# A minibinder on the N-terminal strand and neighbouring helices of glucosamine-6-phosphate deaminase

The binder covers a mixed surface of its target, bacterial glucosamine-6-phosphate deaminase, an enzyme that converts glucosamine-6-phosphate into fructose-6-phosphate and ammonia. One part of this surface is the exposed edge of the target's first strand, which offers backbone groups for pairing. Beside it lie two helices whose nonpolar side chains form a greasy patch, interrupted by polar and charged groups. All structures and outcomes described here are computed; none has been measured.

Target sequence: MRIIVVDNYEEMSKKAAAMVASQVILKPDSVLGLATGDTPIGMYKEIINIYKNQKMDFSKARTFNLDEYYGLNRENPQSYYYYMMNNLFNHVNIDKNNINIPNGMADNIEIECKEYERKIDKAGGIDLQILGIGVNGHIGFNEPNISFESETHLVNLNEKTIESNSRFFSSKEEVPTKAISVGIKSIIHSKKIILLACGSAKSDAVSKTINGKINPNIPASILQLHRDVVVIIDKEAASKLNLK

Starting binder sequence: MESNEEIKKKVDKLKTNEDKLKYIFEKYGLNYEEKIEKYGDEEKREKLLKILEEYFLIESYDKGIIIK

In silico complex, binder last:
Amino acid sequence: MRIIVVDNYEEMSKKAAAMVASQVILKPDSVLGLATGDTPIGMYKEIINIYKNQKMDFSKARTFNLDEYYGLNRENPQSYYYYMMNNLFNHVNIDKNNINIPNGMADNIEIECKEYERKIDKAGGIDLQILGIGVNGHIGFNEPNISFESETHLVNLNEKTIESNSRFFSSKEEVPTKAISVGIKSIIHSKKIILLACGSAKSDAVSKTINGKINPNIPASILQLHRDVVVIIDKEAASKLNLK
Amino acid sequence: MESNEEIKKKVDKLKTNEDKLKYIFEKYGLNYEEKIEKYGDEEKREKLLKILEEYFLIESYDKGIIIK
Repeated sequence: MRIIVVDNYEEMSKKAAAMVASQVILKPDSVLGLATGDTPIGMYKEIINIYKNQKMDFSKARTFNLDEYYGLNRENPQSYYYYMMNNLFNHVNIDKNNINIPNGMADNIEIECKEYERKIDKAGGIDLQILGIGVNGHIGFNEPNISFESETHLVNLNEKTIESNSRFFSSKEEVPTKAISVGIKSIIHSKKIILLACGSAKSDAVSKTINGKINPNIPASILQLHRDVVVIIDKEAASKLNLK
Repeated sequence: MESNEEIKKKVDKLKTNEDKLKYIFEKYGLNYEEKIEKYGDEEKREKLLKILEEYFLIESYDKGIIIK
């Protein structure tokens, strides 16, 4: 595990974007595992900048997002499909047939989950996985006490996530209570992992992930067993690490 | 722990872009498997170095790289 401490969010975003760009330039048919949320937005902006300025080619790249809400159509602004199209995929020359995001509107979720895992396996696995981290140490929607053997599966959202999301919906019935998430087993099988975190709210989770005991109560703690993890964090997120 | 400035100075002293890329990739754990021979052709190597110099080796507060 390698830990890069940066000054701020912009520096984290630039370093992460440079790593993604290097991966794709070195292996044009790279399989990328992608994350959503607030943390990677800056990285996606900088990837688009590199794409334009260095004439990168994403036409052979293949992508797999970690998760999607159950019960949201792809045109909903709160879907991760909408997020990914808006923040990355519409701005680079990726082949739309190579974009993979769990289908939250699938008629049979068990089949959708199995097909998602089969598509990852058929692509040869994830070459580079981008991860954010929750304040509780979750990665994707793999919440505390998740089985480390889990693959792509349906999860119940925690009450804090549901309540936080409720502000974006007109009615309580529209608020997602479930998601489809790539499991810990599939994440740890990635060849390379980049873990991103920014801000003091992440400092406890980052400390437990890097220096704590490996346990299911801190899902990200399993990353200590992975042989090729780069952690890029700002000085606030790093504030509880012993960096001596 | 080496600063980004110290790393950049060492990179600038290397003779070839292949050697510069090898140093940066090993230092930051960006090593790719041996099947990516010499990091491609010279055009690809120049492109990678421009990206790394502009985006990765930028001047900032940096406590360096910690290997665990």

On the target, residues 1–7 form the strand edge, E11 to L26 line the first helix, and E46 to Q54 belong to the second. The 68-residue binder meets them with three elements. Its final strand (residues 62–67) pairs with the target's strand, its third helix (44–56) lies over the target's helices, and its second helix and the following loop (25–39) cover R2, L26 and K192. Each step below is compared with the reference, the best-ranked design so far.

## K27→R, L48→A and Y55→L

In the starting design, the backbone of binder K27 hydrogen-bonds to target R2. L48 rests against target S22, I25 and L26, while Y55 covers K14, A18, E46 and I50. The triple mutation is predicted to be strongly deleterious, and the reference is unchanged. The model places the altered binder too uncertainly for new contacts to be read. A plausible reason is the loss of nonpolar surface at position 48, where alanine is much smaller than leucine, but the three mutations cannot be separated.

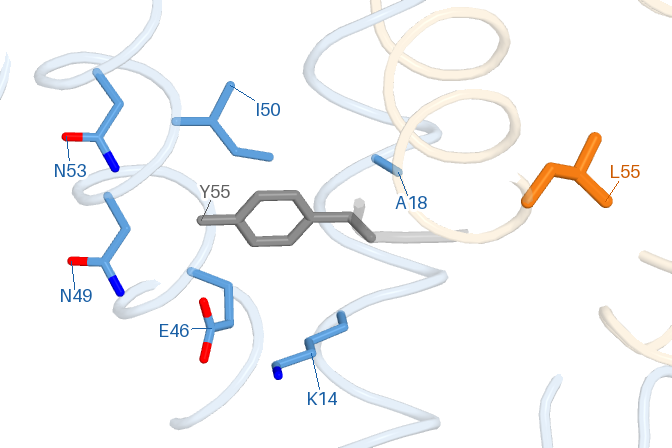
Binder mutation Y55→L, with the old side chain in gray, the new one in orange and target residues K14, A18, E46, N49, I50 and N53 in blue, the variant being laid onto the earlier design's pose. Only one of the repeated predictions is pictured each time, with dashes for its possible hydrogen bonds; only those that persist from model to model count as bonds in the text.

## L48→E, Y61→D and K68→E

L48 again starts on target S22, I25 and L26. Y61 only grazes V5, V6 and D7. K68 pairs through its backbone with M1, and its side chain reaches I210 and N211. Together these mutations give a predicted loss, and the reference stands. The binder settles in a different position: E48 keeps only I25, the backbone of D61 bonds to R2, and E68 pairs with V5 and forms a salt bridge with K15. The new salt bridge does not offset the loss, perhaps because E48 brings a charge to a nonpolar patch.

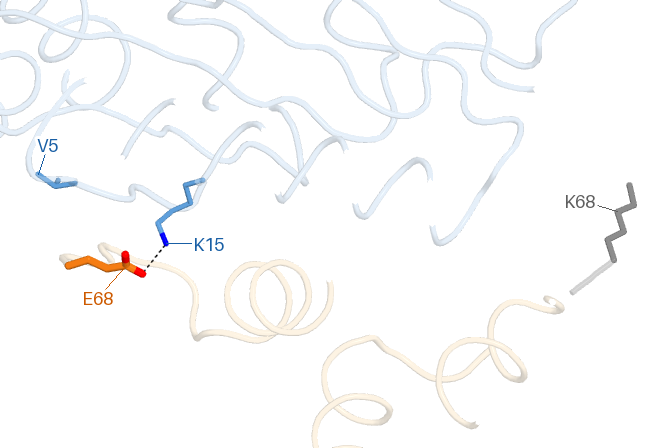
Binder mutation K68→E near target V5 and K15, with the old binder laid onto the new pose.

## I51→L, L52→Q and D62→S

Binder I51 lies against target A18, I50 and Q54, L52 makes marginal contact with S22, and D62 has no steady partner. This combination ranks lower in predicted binding, so the reference is kept. L51 still covers A18 and I50 and adds A21, but gives up Q54. Q52 gains a hydrogen bond to S22, and S62 remains without a partner. Elsewhere, F25 loses L26 while N31 and Y32 gain polar contacts. These changes do not clearly explain the result.

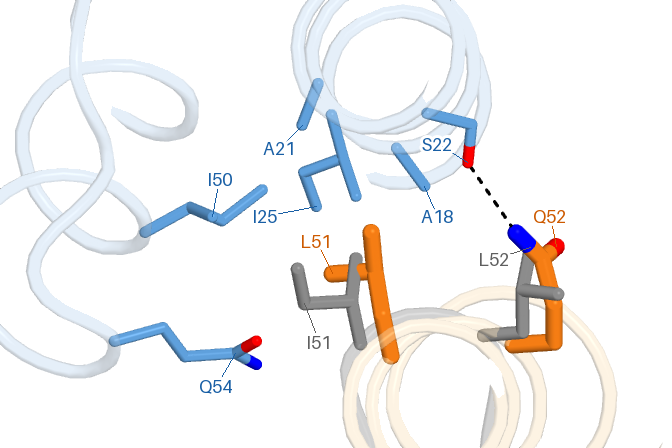
Binder mutations I51→L and L52→Q beside target A18, A21, S22, I25, I50 and Q54.

## K47→Q, K50→P and I58→A

The side chain of K47 hydrogen-bonds to the backbone of target Q54 and also lies against I25 and Q54. K50 skims Q54, and I58, in the loop after the third helix, has no steady contact. The predicted loss is large, and the reference does not change. No reliable placement emerges, so the new contacts remain unknown. Proline at position 50 is a likely contributor because it tends to disrupt helices, though its share cannot be isolated.

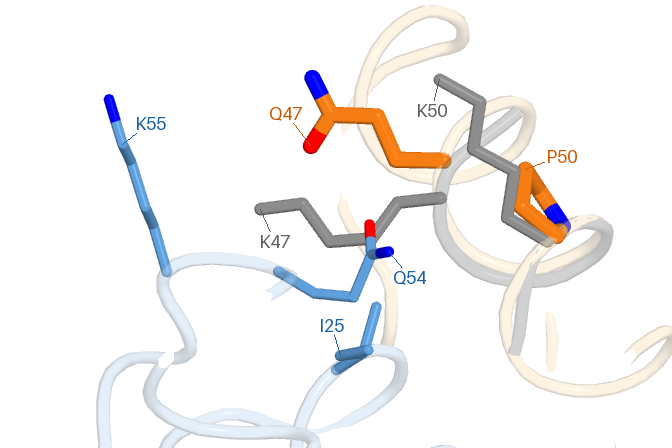
Binder mutations K47→Q and K50→P near target I25, Q54 and K55, with the variant laid onto the earlier design's pose.

## I58→T

This step changes only I58, which has no steady contact although target E11 is nearby. The mutation is predicted to be advantageous, and T58 enters the reference. Threonine rests against E11 and hydrogen-bonds to it. The gain comes despite the loss of the backbone hydrogen bonds from E26 and K27 to R2. A small polar side chain probably suits the acidic E11 better than a purely nonpolar one.

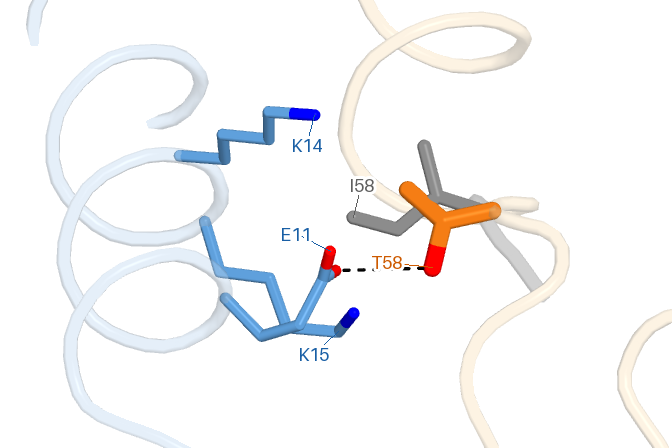
Binder mutation I58→T near target E11, K14 and K15.

## Y32→G, G64→V and I65→L

In the updated reference, Y32 covers target S22, Q23, L26 and K192 and hydrogen-bonds to Q23. G64 and I65 touch the target's strand only lightly. Predicted binding is improved, and all three mutations are carried forward. G32 gives up nearly everything its predecessor touched, and V64 still makes only slight contact with I3 and I4. L65, however, pairs through its backbone with I3 and rests on L243, while E33 forms a salt bridge with R227. The firmer strand pairing may outweigh the lost tyrosine contacts, but the gain belongs to the combination.

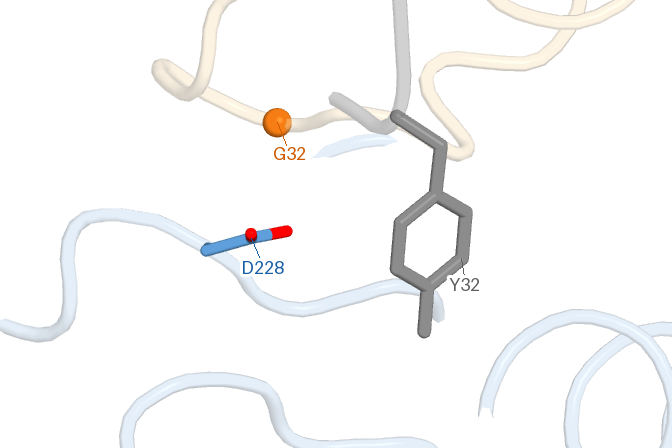
Binder mutation Y32→G near target D228, with the old binder laid onto the new pose.

## K44→E, K63→F and I67→Y

K44 lies on target I25 and its side chain hydrogen-bonds to that residue's backbone. K63 pairs through its backbone with V5; I67 does the same with M1 and also covers I3. The set is predicted to be highly damaging, leaving the reference in place. F63 and Y67 keep their backbone pairing, and Y67 even adds I210 and N211. E44, by contrast, has no steady contact. Losing the lysine's hold on I25 may contribute, but the effects are not separable.

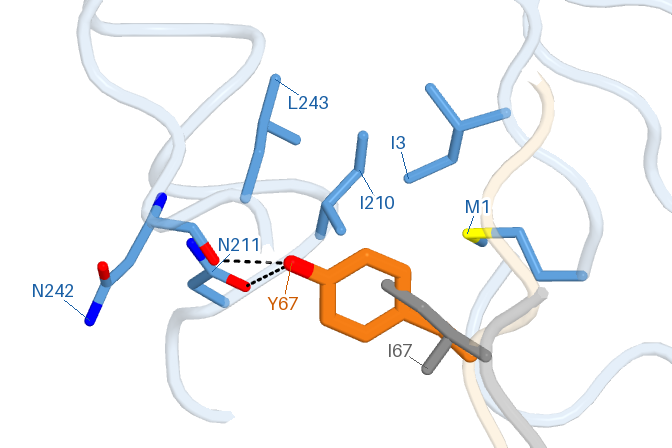
Binder mutation I67→Y among target M1, I3, I210, N211, N242 and L243.

## K27→Y, I36→V and Y55→K

The backbone of K27 bonds to target R2, I36 touches L26, and Y55 lies on K14, I50 and E46. Predicted binding is essentially unchanged, and the mutations are not adopted. Y27 and V36 keep the contacts of their predecessors. K55 forms a salt bridge with E46 and a hydrogen bond to N49, while F56 loses I4. A positive charge beside E46 is a reasonable replacement for the tyrosine, which may explain why the set is tolerated.

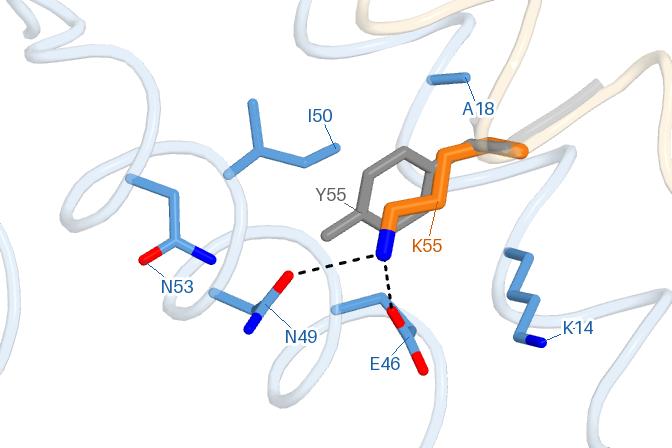
Binder mutation Y55→K among target K14, A18, E46, N49, I50 and N53.

## L30→A, I51→N and F56→L

L30 rests on target M19 and its backbone bonds to K192. I51 covers A18, A21, I50 and Q54. F56 sits among I4, K15, A18 and M19, with a backbone hydrogen bond to K15. This triple mutation brings a large predicted loss, and the reference remains. The binder shifts: A30 only brushes L26, N51 only brushes S22, and L56 now meets L26. The replacements offer less nonpolar surface to a largely greasy region, a likely cause that the three share.

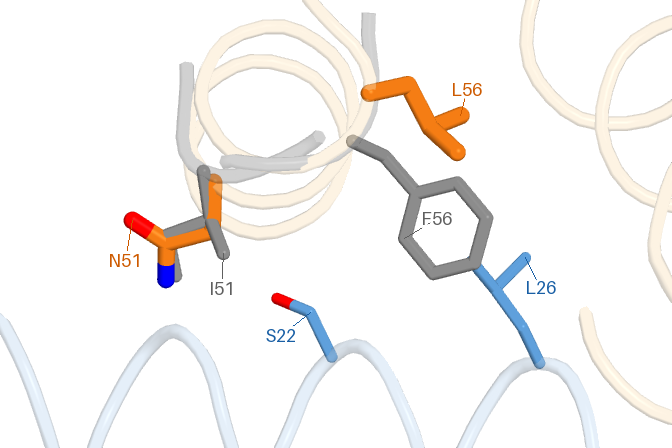
Binder mutations F56→L and I51→N near target S22 and L26, with the old binder laid onto the new pose.

## L48→F, D62→S and K63→E

L48 still covers target S22, I25 and L26. D62 forms a salt bridge with K15 but also lies near the like-charged E11, and the backbone of K63 pairs with V5. The combination ranks higher in predicted binding, and F48, S62 and E63 join the reference. F48 touches the same three residues, S62 rests on V6, and E63 keeps the backbone pairing. E26 gains a salt bridge with R2, while E33 loses the one with R227. The larger aromatic ring at position 48 may fill the nonpolar patch better, though no single mutation can take the credit.

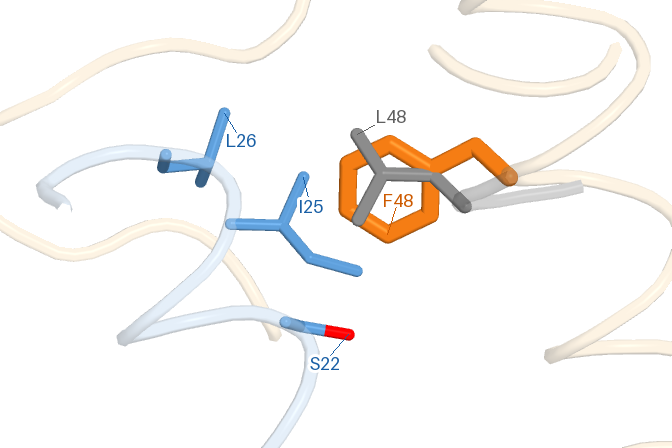
Binder mutation L48→F against target S22, I25 and L26.

## K47→Y

This single mutation replaces K47, which lies along target Q54. It is predicted to be strongly deleterious, and K47 stays in the reference. Y47 still touches Q54 and adds I50, yet the whole binder adopts a different position. The local contacts therefore do not explain the loss; the tyrosine may simply be too bulky for the original arrangement.

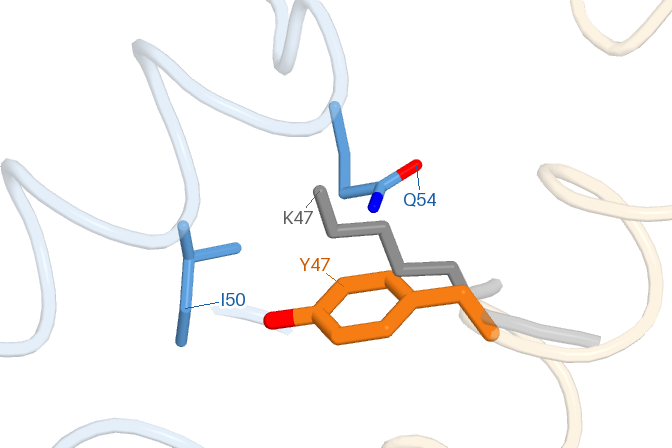
Binder mutation K47→Y near target I50 and Q54, with the old binder laid onto the new pose.

## V64→A

V64, in the binder's final strand, rests against target I4. Shortening it to alanine produces a large predicted loss, and the reference keeps valine. A64 makes only faint contact with I3 and I4, and M1 of the binder loses L243. New polar contacts from S60 to E11 and from Y61 to D7 do not compensate. The smaller side chain probably leaves too little nonpolar surface against the target's strand.

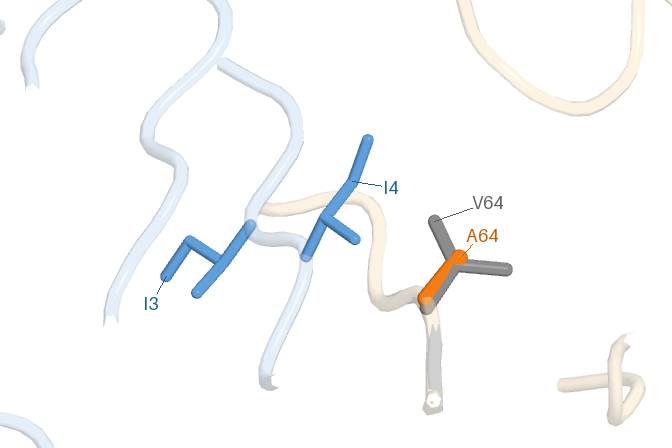
Binder mutation V64→A beside target I3 and I4.

## E63→K

The backbone of E63 pairs with target V5, and this step restores the lysine found in the starting design. Predicted binding is reduced, so glutamate remains in the reference. K63 keeps the same pairing, and S60, Y55 and Y61 even gain contacts elsewhere. The listed contacts leave the preference for glutamate unexplained.

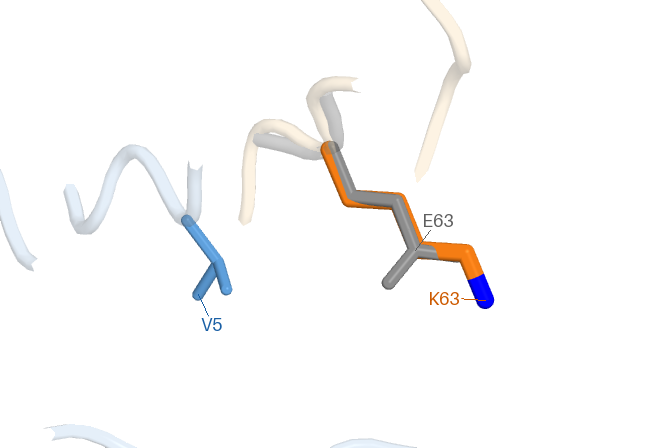
Binder mutation E63→K beside target V5.

## E26→D, E33→Y and K47→L

E26 holds target R2 through both a backbone hydrogen bond and a salt bridge. E33 lies on K191 but near the like-charged D127, and K47 rests on Q54. The set is predicted to be severely damaging, and the reference is retained. D26 keeps the backbone bond but loses the salt bridge, Y33 has no steady contact, and L47 still touches Q54. Loss of the charge pair with R2 is a plausible contributor among three inseparable changes.

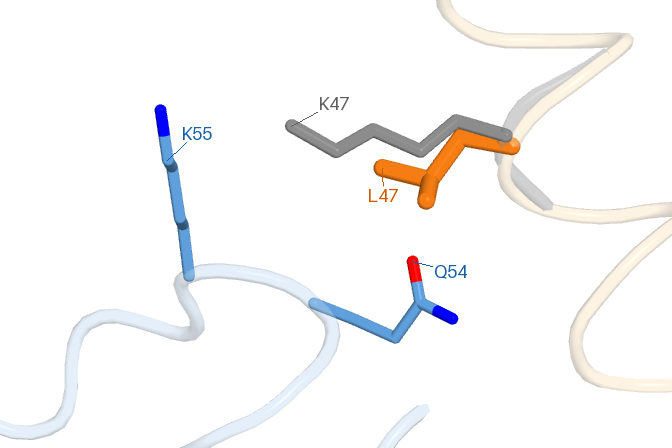
Binder mutation K47→L near target Q54 and K55.

## L30→M, Y55→F and S62→P

L30 covers target M19, Y55 lies on I50 and hydrogen-bonds to N53, and S62 rests on V6. A large predicted loss follows, and none of the mutations is adopted. M30 keeps M19, F55 touches N49 and I50, and P62 moves to K15. Phenylalanine has no hydroxyl group and cannot maintain the bond to N53, which may account for part of the loss.

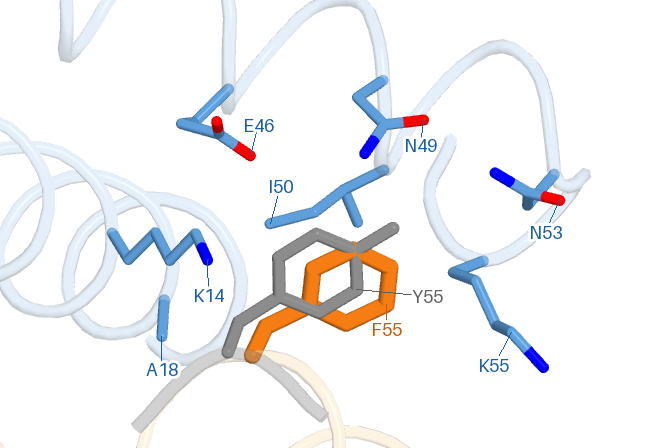
Binder mutation Y55→F among target K14, A18, E46, N49, I50, N53 and K55.

## The final design

The best-ranked design is the reference that emerged from L48→F, D62→S and K63→E, which also carries I58→T, Y32→G, G64→V and I65→L. Its predicted advantage over the starting design is large.

Final binder sequence: MESNEEIKKKVDKLKTNEDKLKYIFEKYGLNGEEKIEKYGDEEKREKFLKILEEYFLTESYSEVLIIK

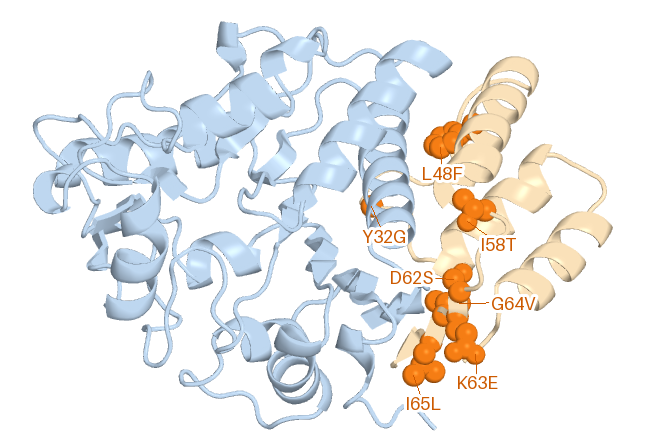
The whole final complex, with the target in pale blue, the binder in pale orange and the side chains that differ from the start shown as orange spheres.

## What this target wants from a binder

The predictions favor a binder strand that pairs with the target's exposed edge through residues 63, 65 and 67, with nonpolar side chains filling in alongside. Valine at 64 is clearly preferred to alanine, and leucine at 65 belongs to a favorable combination. At 63, glutamate is preferred to lysine, for reasons the contacts do not show.

Over the target's helices, the binder needs nonpolar bulk. Position 48 faces S22, I25 and L26: phenylalanine appears in a favorable set, while alanine and glutamate appear only in unfavorable ones. L30, I51 and F56 fill the neighbouring greasy surface, and every set that alters them ranks lower. Position 55 seems to need a side chain with polar reach, since tyrosine and lysine are accommodated while leucine and phenylalanine occur in losing sets.

Polar groups matter at the edges. Threonine at 58 suits target E11, a preference shown by a single mutation. Glutamate at 26 can pair with R2, and lysine at 47 is best kept, as tyrosine alone is predicted to be damaging there. The predictions advise against charge on the I25 and L26 patch, trimmed nonpolar side chains along the strand, and proline within the third helix, although the first and last of these cautions rest on combined mutations.